Designing a small helical binder for bacterial arsenate reductase

The chosen site on bacterial arsenate reductase posed a problem of mixed chemistry. Nonpolar side chains, which gain from being covered, lay among acids, bases and exposed loop backbone, which are costly to remove from water unless given a polar partner. An 88-residue minibinder had to accommodate both.

Target sequence: MPKKTIYFLCTGNSCRSQMAEGWAKELLGEDWNVHSAGIEAHGLNPGAVEAMKEAGLDISGQTSDKIDPSLLDRADLVVTLCGDAADRCPVTPPHVRREHWGFDDPAKAQGTEAEKRAVFRRVRDEIGERIRRFAATGE

Starting binder sequence: SLREVYERLLEKLKEKYPNDPMYWLYVWMLRALYYDFLERLEEEGGEDEEELSEEEKRRFEELFEEYLREFREYYREERRRRRRRRRR

Co-folded model of the target and the binder:
Amino acid sequence: MPKKTIYFLCTGNSCRSQMAEGWAKELLGEDWNVHSAGIEAHGLNPGAVEAMKEAGLDISGQTSDKIDPSLLDRADLVVTLCGDAADRCPVTPPHVRREHWGFDDPAKAQGTEAEKRAVFRRVRDEIGERIRRFAATGE
Amino acid sequence: SLREVYERLLEKLKEKYPNDPMYWLYVWMLRALYYDFLERLEEEGGEDEEELSEEEKRRFEELFEEYLREFREYYREERRRRRRRRRR
């Protein structure tokens, strides 16, 4: 059976989708080809790199990319990570499995440096737990 | 208001691309950019989208139209490469 493809999408492909790619490579990598992209490619955020490193995962070699139409067409699962969950797109074409896993944007966190880092850690862990649930249940 | 611009663009997508298989992605892109723009306004000390200047609303619309155009250009080019029986 060929490996399935999961494609994580966000606006800038700098924080949330990069952390999701890192987690998914660790937790799903034997069964899934893992990719991420954004509407823009804003570069890998150093805060995301640091937060993932604290969790034992090195994402520093990942790239920030724009959405690739060929990957989008081949993906078995497309996961959108930004935008309000209550305002989800109405209809997905029958050949596309799409899910929305909404998370706060840690790059927008305000406060002291410690408070900002805490938001990165919280979102990192929320994404990790969501992917663990997907790995265990398929949902 | 910015909400009114967003809703107009959403209707424009529905009118312009009703049969496009990527319609769901265009709507998602619009929503993602709309909420991202709202968050920037909050960071600049304003929470009321009704107070946006006409220039700021125009910039939001232009930004979305640019992203959509770029994606559609990439999509057309990618389809041409894959349909290329000949590996040009």
């Amino acid at each position: 059976m060929p490996k399935k493809t999961i494609y994580f999408l966000c606006t800038g492909n700098s924080c949330r989708s990069q952390m999701a790619e890192g987690w998914a490579k660790e937790l799903l990598g034997e069964d899934w080809n893992v990719h991420s992209a954004g509407i823009e490619a804003h570069g890998l955020n150093p805060g995301a790199v640091e937060a993932m490193k604290e969790a034992g995962l090195d994402i520093s070699g990942q790239t920030s990319d724009k959405i690739d139409p060929s990957l989008l067409d081949r993906a078995d699962l497309v996961v959108t990570l930004c935008g309000d969950a209550a305002d989800r797109c109405p209809v997905t074409p029958p050949h596309v499995r799409r899910e929305h896993w909404g998370f706060d944007d840690p790059a927008k966190a305000q406060g002291t440096e410690a408070e900002k880092r805490a938001v990165f850690r919280r979102v990192r862990d929320e994404i990790g737990e969501r992917i663990r649930r997907f790995a265990a249940t398929g949902e | 208001s910015l909400r009114e611009v967003y809703e107009r663009l959403l209707e424009k997508l529905k009118e312009k691309y009703p049969n496009d298989p990527m319609y769901w992605l265009y709507v998602w892109m619009l929503r993602a950019l709309y909420y991202d723009f709202l968050e920037r306004l909050e960071e600049e000390g304003g929470e009321d989208e009704e107070e946006l200047s006409e220039e700021e609303k125009r910039r939001f619309e232009e930004l979305f139209e640019e992203y959509l155009r770029e994606f559609r250009e990439y999509y057309r080019e990618e389809r041409r490469r894959r349909r290329r029986r000949r590996r040009r």

All structures and outcomes here were predicted by computation, with no affinity measurements behind them. The starting design faced the target mainly with its second and third helices. In each round a script mutated the binder, and the variant was compared with the reference, the best design up to that point.

Round 1. The first variant was p.Met22Ala + p.Arg40Met + p.Glu78Gln. Binder Met22 had rested on target Leu72, Arg40 had grazed target Lys108, and Glu78 had lain against target Pro69 and Ser70, hydrogen-bonding to the serine near the like charge of Asp68. With these mutations, the binder was predicted to bind less readily, and they were dropped. No reliable pose emerged. Reduced cover over Leu72 may have contributed, but the three effects could not be separated.

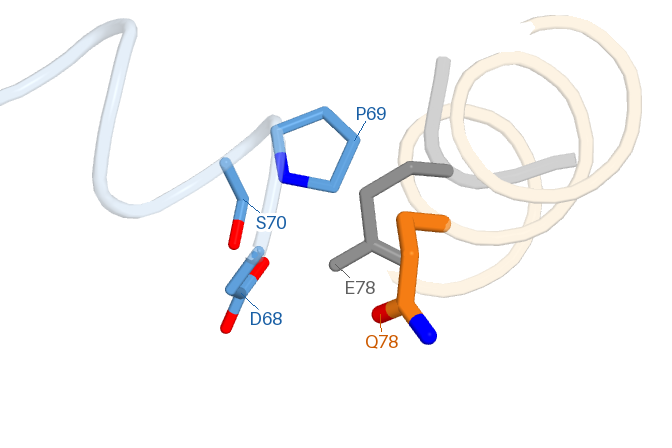
Binder p.Glu78Gln beside target Asp68, Pro69 and Ser70, with the old side chain gray, the new one orange and target residues blue. Only one of the repeated predictions is pictured each time, with dashes for its possible hydrogen bonds; only those that persist from model to model count as bonds in the text.

Round 2. The mutation p.Arg31Lys replaced an arginine that had touched target Asp87 and hydrogen-bonded to the backbone of Arg88. In the model, it appeared to leave the binder no better or worse at binding, so the reference stood. Lysine formed a salt bridge with Asp87, which plausibly offset the lost hydrogen bond.

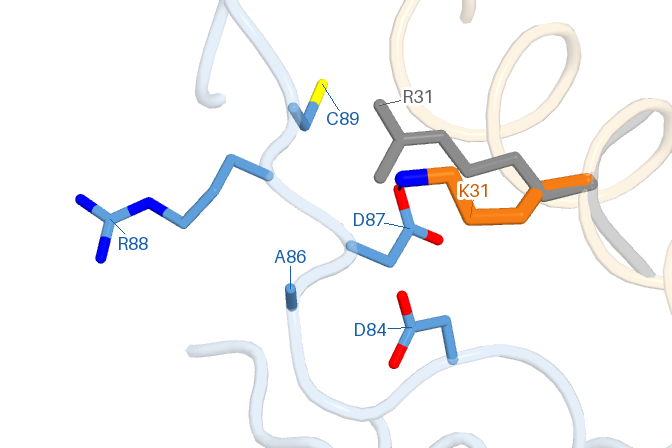
Binder p.Arg31Lys near target Asp84, Asp87 and Arg88.

Round 3. Next came p.Arg31Tyr + p.Ala32Ile + p.Glu70Tyr. Besides Arg31, this replaced an alanine that had brushed target Thr11, Ile39 and Cys82, and a glutamate paired with target Lys66. The predicted hold on the target was looser, and the variant was set aside. It had no dependable pose, leaving crowding at position 32 and loss of the salt bridge as possible causes.

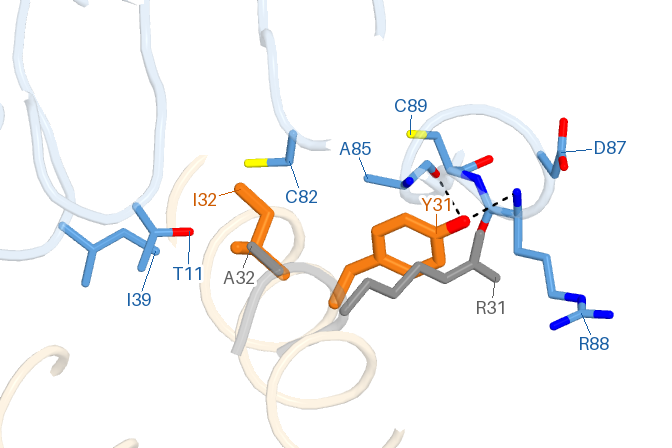
Binder p.Arg31Tyr + p.Ala32Ile near target Thr11, Ile39, Cys82 and Arg88.

Round 4. The pair p.Tyr35Glu + p.Tyr67Ala removed two aromatic rings. Tyr35 had leaned on target Asp84, while Tyr67 had contacted target Ile39 and Glu40, hydrogen-bonding to the latter. The binder was now expected to bind more readily and became the reference. Glu35 hydrogen-bonded to the backbone of target Gly83, despite the nearby charge of Asp84, and Ala67 only skimmed Ile39. Binder Met22 and Trp24 reached target His95 and Pro94, respectively, while some contacts elsewhere lapsed. Smaller side chains may have let the helices settle differently, though neither mutation could be credited alone.

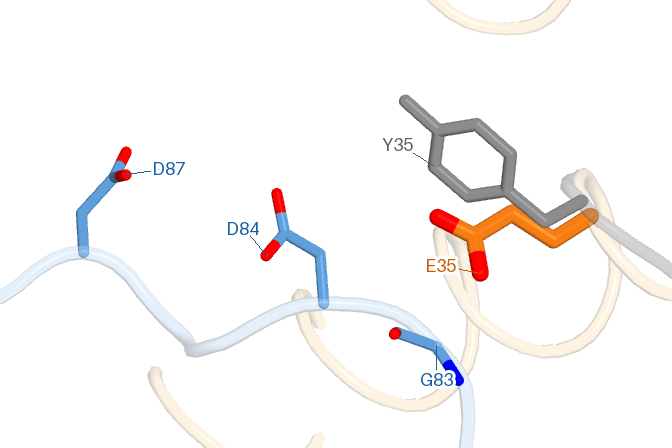
Binder p.Tyr35Glu beside target Gly83, Asp84 and Asp87.

Round 5. The mutation p.Phe71Asp altered a third-helix residue that had sat against target Ile67, Pro69 and Leu72. It appeared to leave the modelled binder far worse at binding and was discarded. No convincing complex was found. A short, charged side chain probably could neither cover this nonpolar patch nor compensate for the water it would have to shed there.

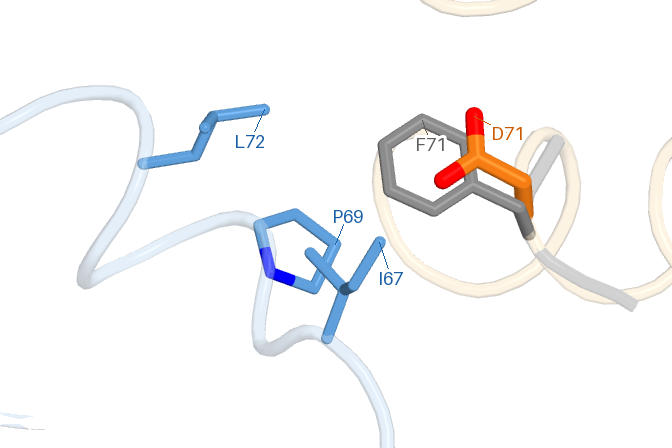
Binder p.Phe71Asp, overlaid on the reference pose, with target Ile67, Pro69 and Leu72.

Round 6. In p.Leu25Trp + p.Glu35Asn + p.Phe71Leu, the old leucine had lightly touched target Leu9, Ile67 and Leu72. Glu35 had bonded to target Gly83, and Phe71 had covered the patch around target Pro69. The computed hold was far looser, and the reference stayed. No trustworthy pose was obtained. Enlarging one nonpolar residue while shrinking another may have spoiled their shared fit, although the change at position 35 could also have mattered.

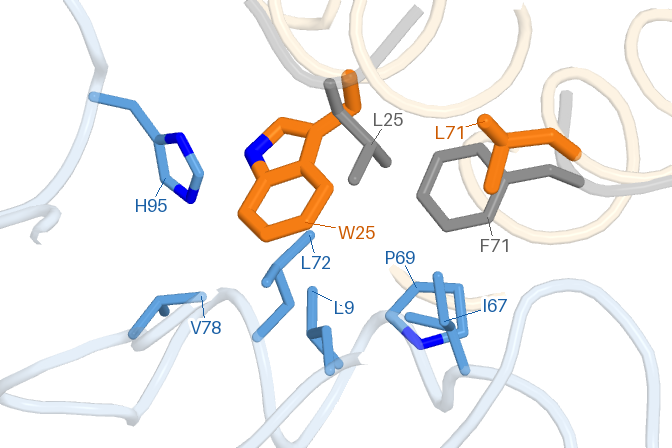
Binder p.Leu25Trp + p.Phe71Leu, overlaid on the reference pose, with target Leu9, Ile67, Pro69 and Leu72.

Round 7. The combination p.Phe71Asp + p.Arg82Asn replaced the same phenylalanine, along with an arginine salt-bridged to target Asp73. The binder was predicted to bind far less readily, and neither mutation was kept. Again the placement was uncertain. Since p.Phe71Asp had produced such a loss alone, little could be learned about binder Arg82.

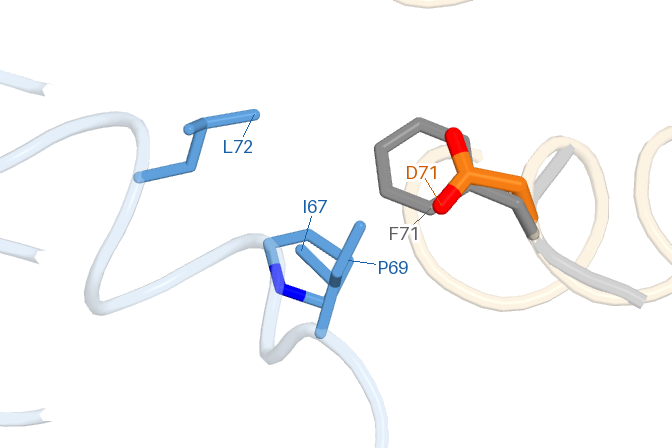
Binder p.Phe71Asp, superimposed on the reference pose, facing target Ile67, Pro69 and Leu72.

Round 8. The mutation p.Leu63Arg changed a third-helix leucine that had scarcely reached target Glu40. In the model, it left the binder better at binding and was carried forward. The arginine lay along Glu40 and formed a salt bridge with it. Giving this acid a long, positive partner apparently outweighed the loss of a backbone hydrogen bond between binder Asp36 and target Lys108, and of the bridge between binder Arg82 and target Asp73.

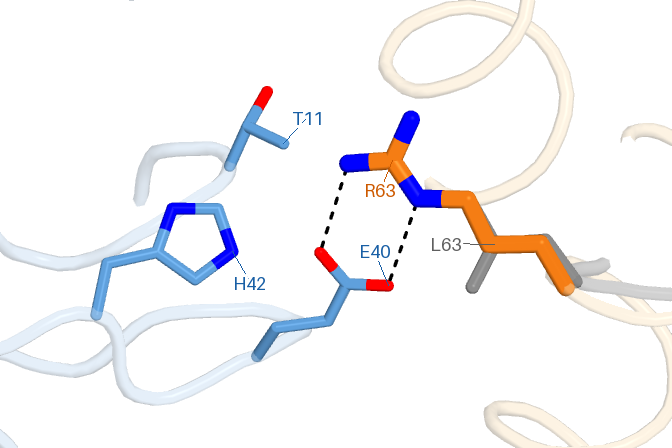
Binder p.Leu63Arg near target Thr11, Glu40 and His42.

Round 9. The next set was p.Glu43Met + p.Tyr74Lys + p.Arg76Glu. Glu43 had touched target Lys108, Tyr74 had rested on target Asp68 and Pro69, and Arg76 had made no lasting target contact. The predicted hold was tighter, making this the new reference. Met43 lay against target Lys108 and Gln110, with a backbone hydrogen bond to the glutamine. Lys74 kept the Pro69 contact, Glu76 stayed clear of the target, and binder Arg82 regained its salt bridge. Methionine may have suited the hydrocarbon portions of its long neighbours, but its share of the gain was not isolated.

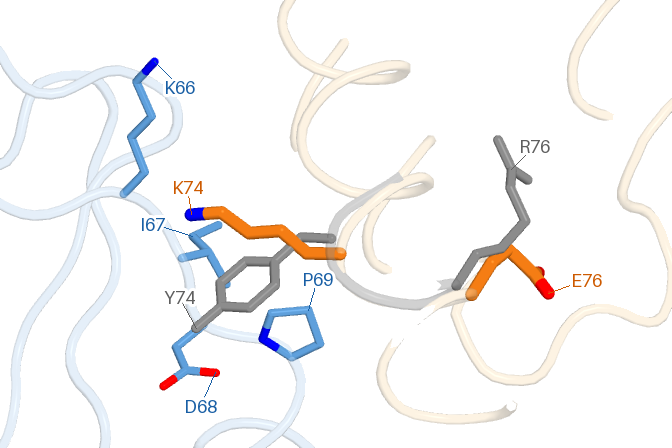
Binder p.Tyr74Lys + p.Arg76Glu, shown with target Lys66, Asp68 and Pro69.

Round 10. Before p.Met22Tyr + p.Arg31Tyr + p.Glu39Asp, Met22 had touched target Leu72, Arg31 had just grazed target Gly83, and Glu39 had paired with target Lys108 close to Asp105. The variant was expected to bind about as before and was not adopted. Tyr22 added a hydrogen bond to target Asp73, Tyr31 spread over target Gly83, Asp84 and Arg88, and Asp39 preserved the salt bridge. Binder residues 23, 24 and 27 also met target Pro90. The added contacts did not explain the unchanged result.

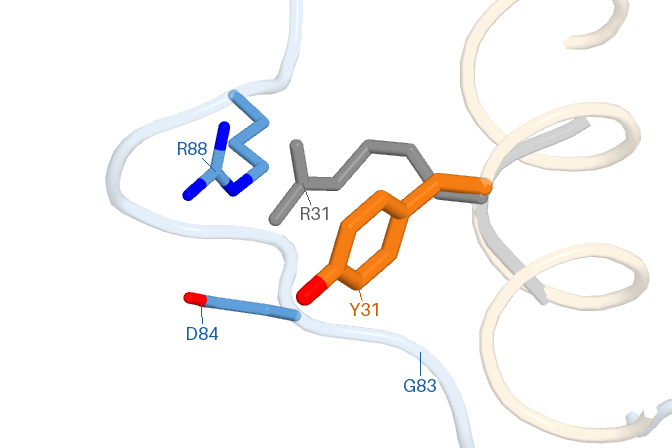
Binder p.Arg31Tyr beside target Gly83, Asp84 and Arg88.

Round 11. The set p.Met22Tyr + p.Arg31Tyr + p.Ala32Glu combined the same tyrosines with replacement of the alanine lying near target Thr11, Ile39, Cys82 and Gly83. It appeared to make the modelled binder worse at binding and was rejected. Glu32 hydrogen-bonded to Thr11 but pressed against Ile39 and Cys82, while Tyr31 shifted toward target Ala85. Because the tyrosines had been tolerated in round 10, bulk or buried charge at position 32 was the likeliest cause.

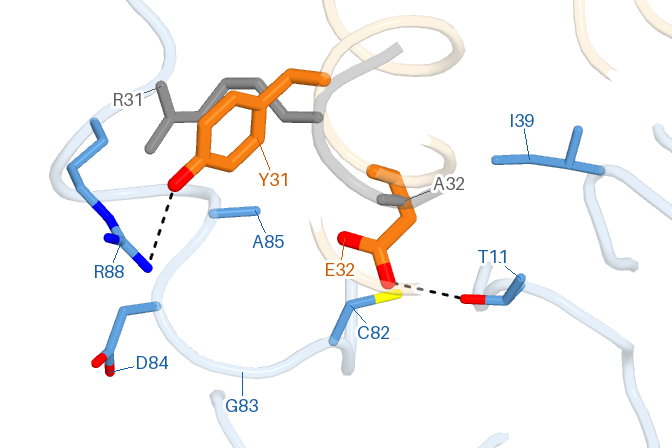
Binder p.Ala32Glu + p.Arg31Tyr among target Thr11, Ile39, Cys82, Ala85 and Arg88.

Round 12. The mutations p.Asp36Ser + p.Glu39Phe + p.Phe71Leu replaced both acids paired with target Lys108, as well as the ring over target Ile67, Pro69 and Leu72. The computed hold was much looser, so the reference was retained. Ser36 made no stable contact, Phe39 touched Lys108 without a charge to offer, and Leu71 no longer reached Leu72. Binder Arg63 also lost its packing against target Glu40. Weakened charge pairing and thinner nonpolar cover could both have contributed.

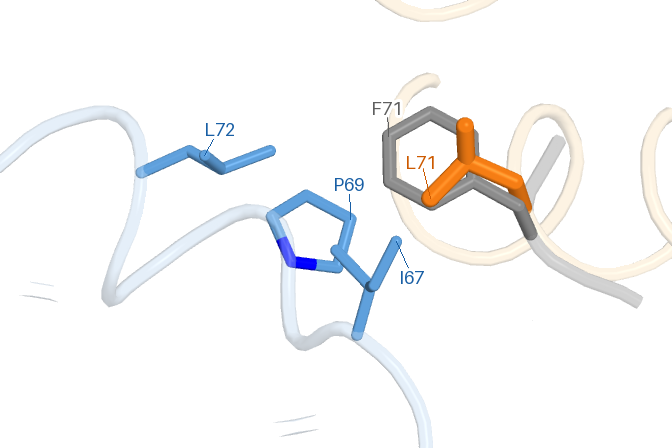
Binder p.Phe71Leu facing target Ile67, Pro69 and Leu72.

Round 13. In p.Met22Phe + p.Lys74Glu + p.Glu78Val, the outgoing residues had touched target Leu72, Pro69 and Ser70, respectively. The binder was predicted to bind much as before, and the reference remained. Each contact survived, and Phe22 also reached target Asp73 and His95. Positions 74 and 78 therefore seemed not to require a particular charge, unless opposing effects had cancelled.

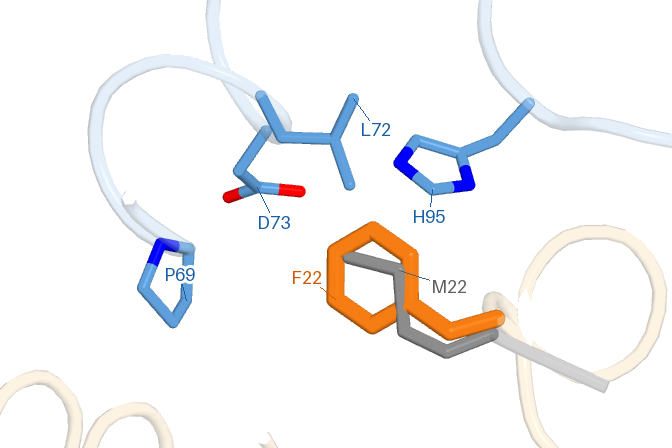
Binder p.Met22Phe near target Leu72, Asp73 and His95.

Round 14. Here p.Arg31Tyr was made alone, replacing the arginine that had skimmed target Gly83. In the model, binding was neither better nor worse, and the mutation was not retained. The ring contacted target Gly83, Asp84 and Arg88, and binder Tyr23 and Trp24 reached target Pro90. As with lysine earlier, the result suggested a permissive position.

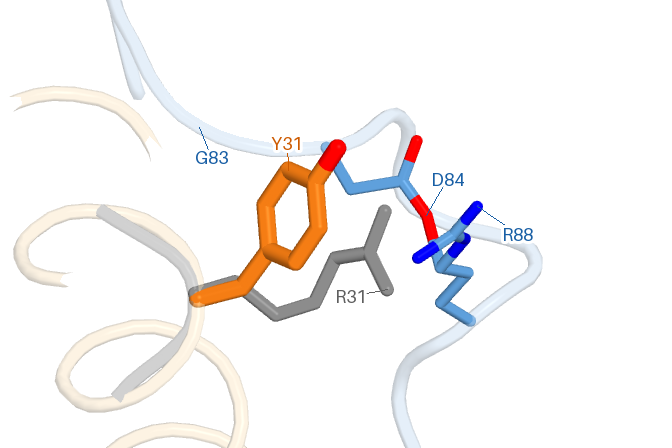
Binder p.Arg31Tyr with target Gly83, Asp84 and Arg88.

Round 15. The single mutation p.Met22Tyr changed the loop residue resting on target Leu72. The predicted hold was neither tighter nor looser, so methionine stayed. Tyrosine kept that contact and hydrogen-bonded to target Asp73, while binder Leu25 lost touch with Leu72. The new bond may have gained little over those that water already supplied.

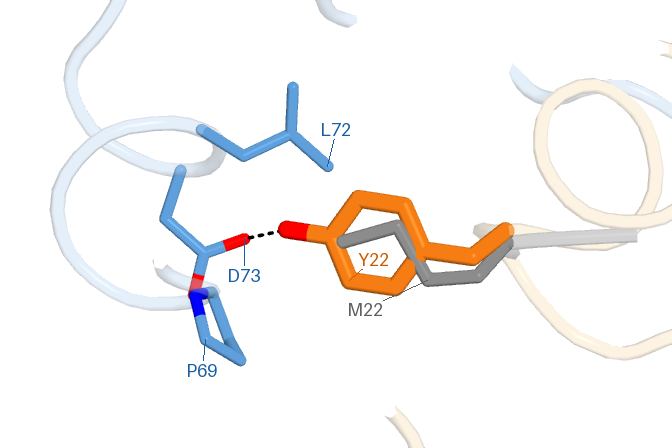
Binder p.Met22Tyr beside target Pro69, Leu72 and Asp73.

Round 16. The pair p.Trp24Asp + p.Tyr75Phe replaced a tryptophan lying on target Leu72, Val78 and Arg98, and a tyrosine lying on target Pro69. The binder was expected to bind less readily, and the variant was dropped. Phe75 preserved its contact, whereas Asp24 gave up the tryptophan's partners and touched only target Pro90. Loss of the broad indole ring was the more probable cause.

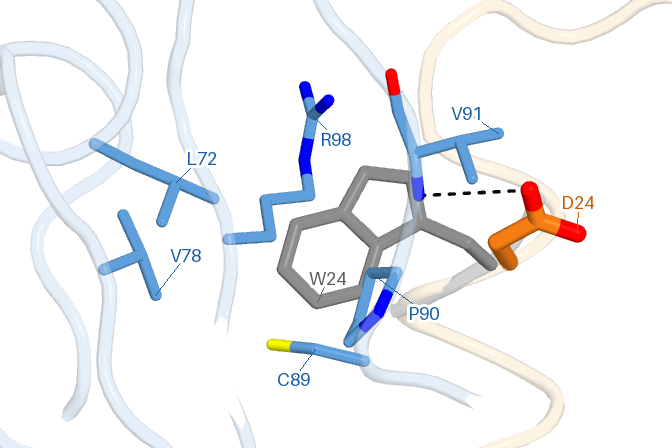
Binder p.Trp24Asp near target Leu72, Val78, Pro90 and Arg98.

The best design was the reference from round 9, carrying p.Tyr35Glu + p.Glu43Met + p.Leu63Arg + p.Tyr67Ala + p.Tyr74Lys + p.Arg76Glu. It was predicted to bind far better than the starting design, with a confidently modelled interface.

Final binder sequence: SLREVYERLLEKLKEKYPNDPMYWLYVWMLRALYEDFLERLEMEGGEDEEELSEEEKRRFEERFEEALREFREKYEEERRRRRRRRRR

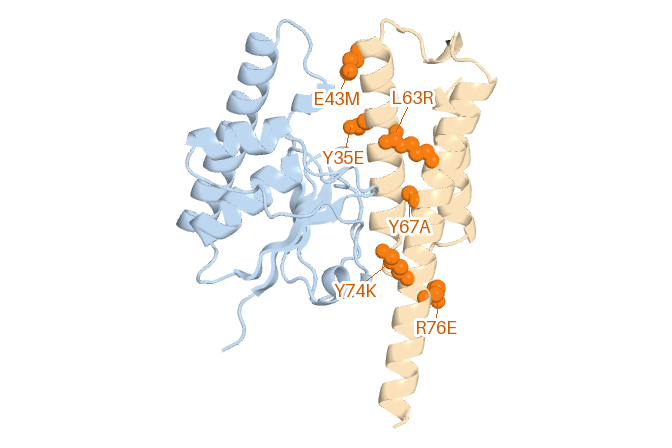
The final complex, with the target pale blue, the binder pale orange and side chains differing from the start as orange spheres.

The predictions favored broad nonpolar cover flanked by matched charges. Binder Phe71 covered target Ile67, Pro69 and Leu72, and Trp24 covered target Leu72, Val78 and Arg98. Binder Trp28, never varied, lay on target Leu9, Cys10, Ile39 and Thr80. Around them, the models favored arginine at binder position 63 for target Glu40, the clearest isolated gain, and appeared to prefer acids at 36 and 39 for target Lys108. Binder Glu70 and Arg82 paired with target Lys66 and Asp73, though neither was tested alone. Glu35, Ala67 and Met43 were supported only in combination with other mutations.

The predictions argued most directly against aspartate at binder position 71. Less certainly, they disfavored leucine there, aspartate at 24 and enlargement of Ala32. Binder positions 22 and 31 accepted aromatic rings, but the extra contacts brought no clear predicted gain in binding.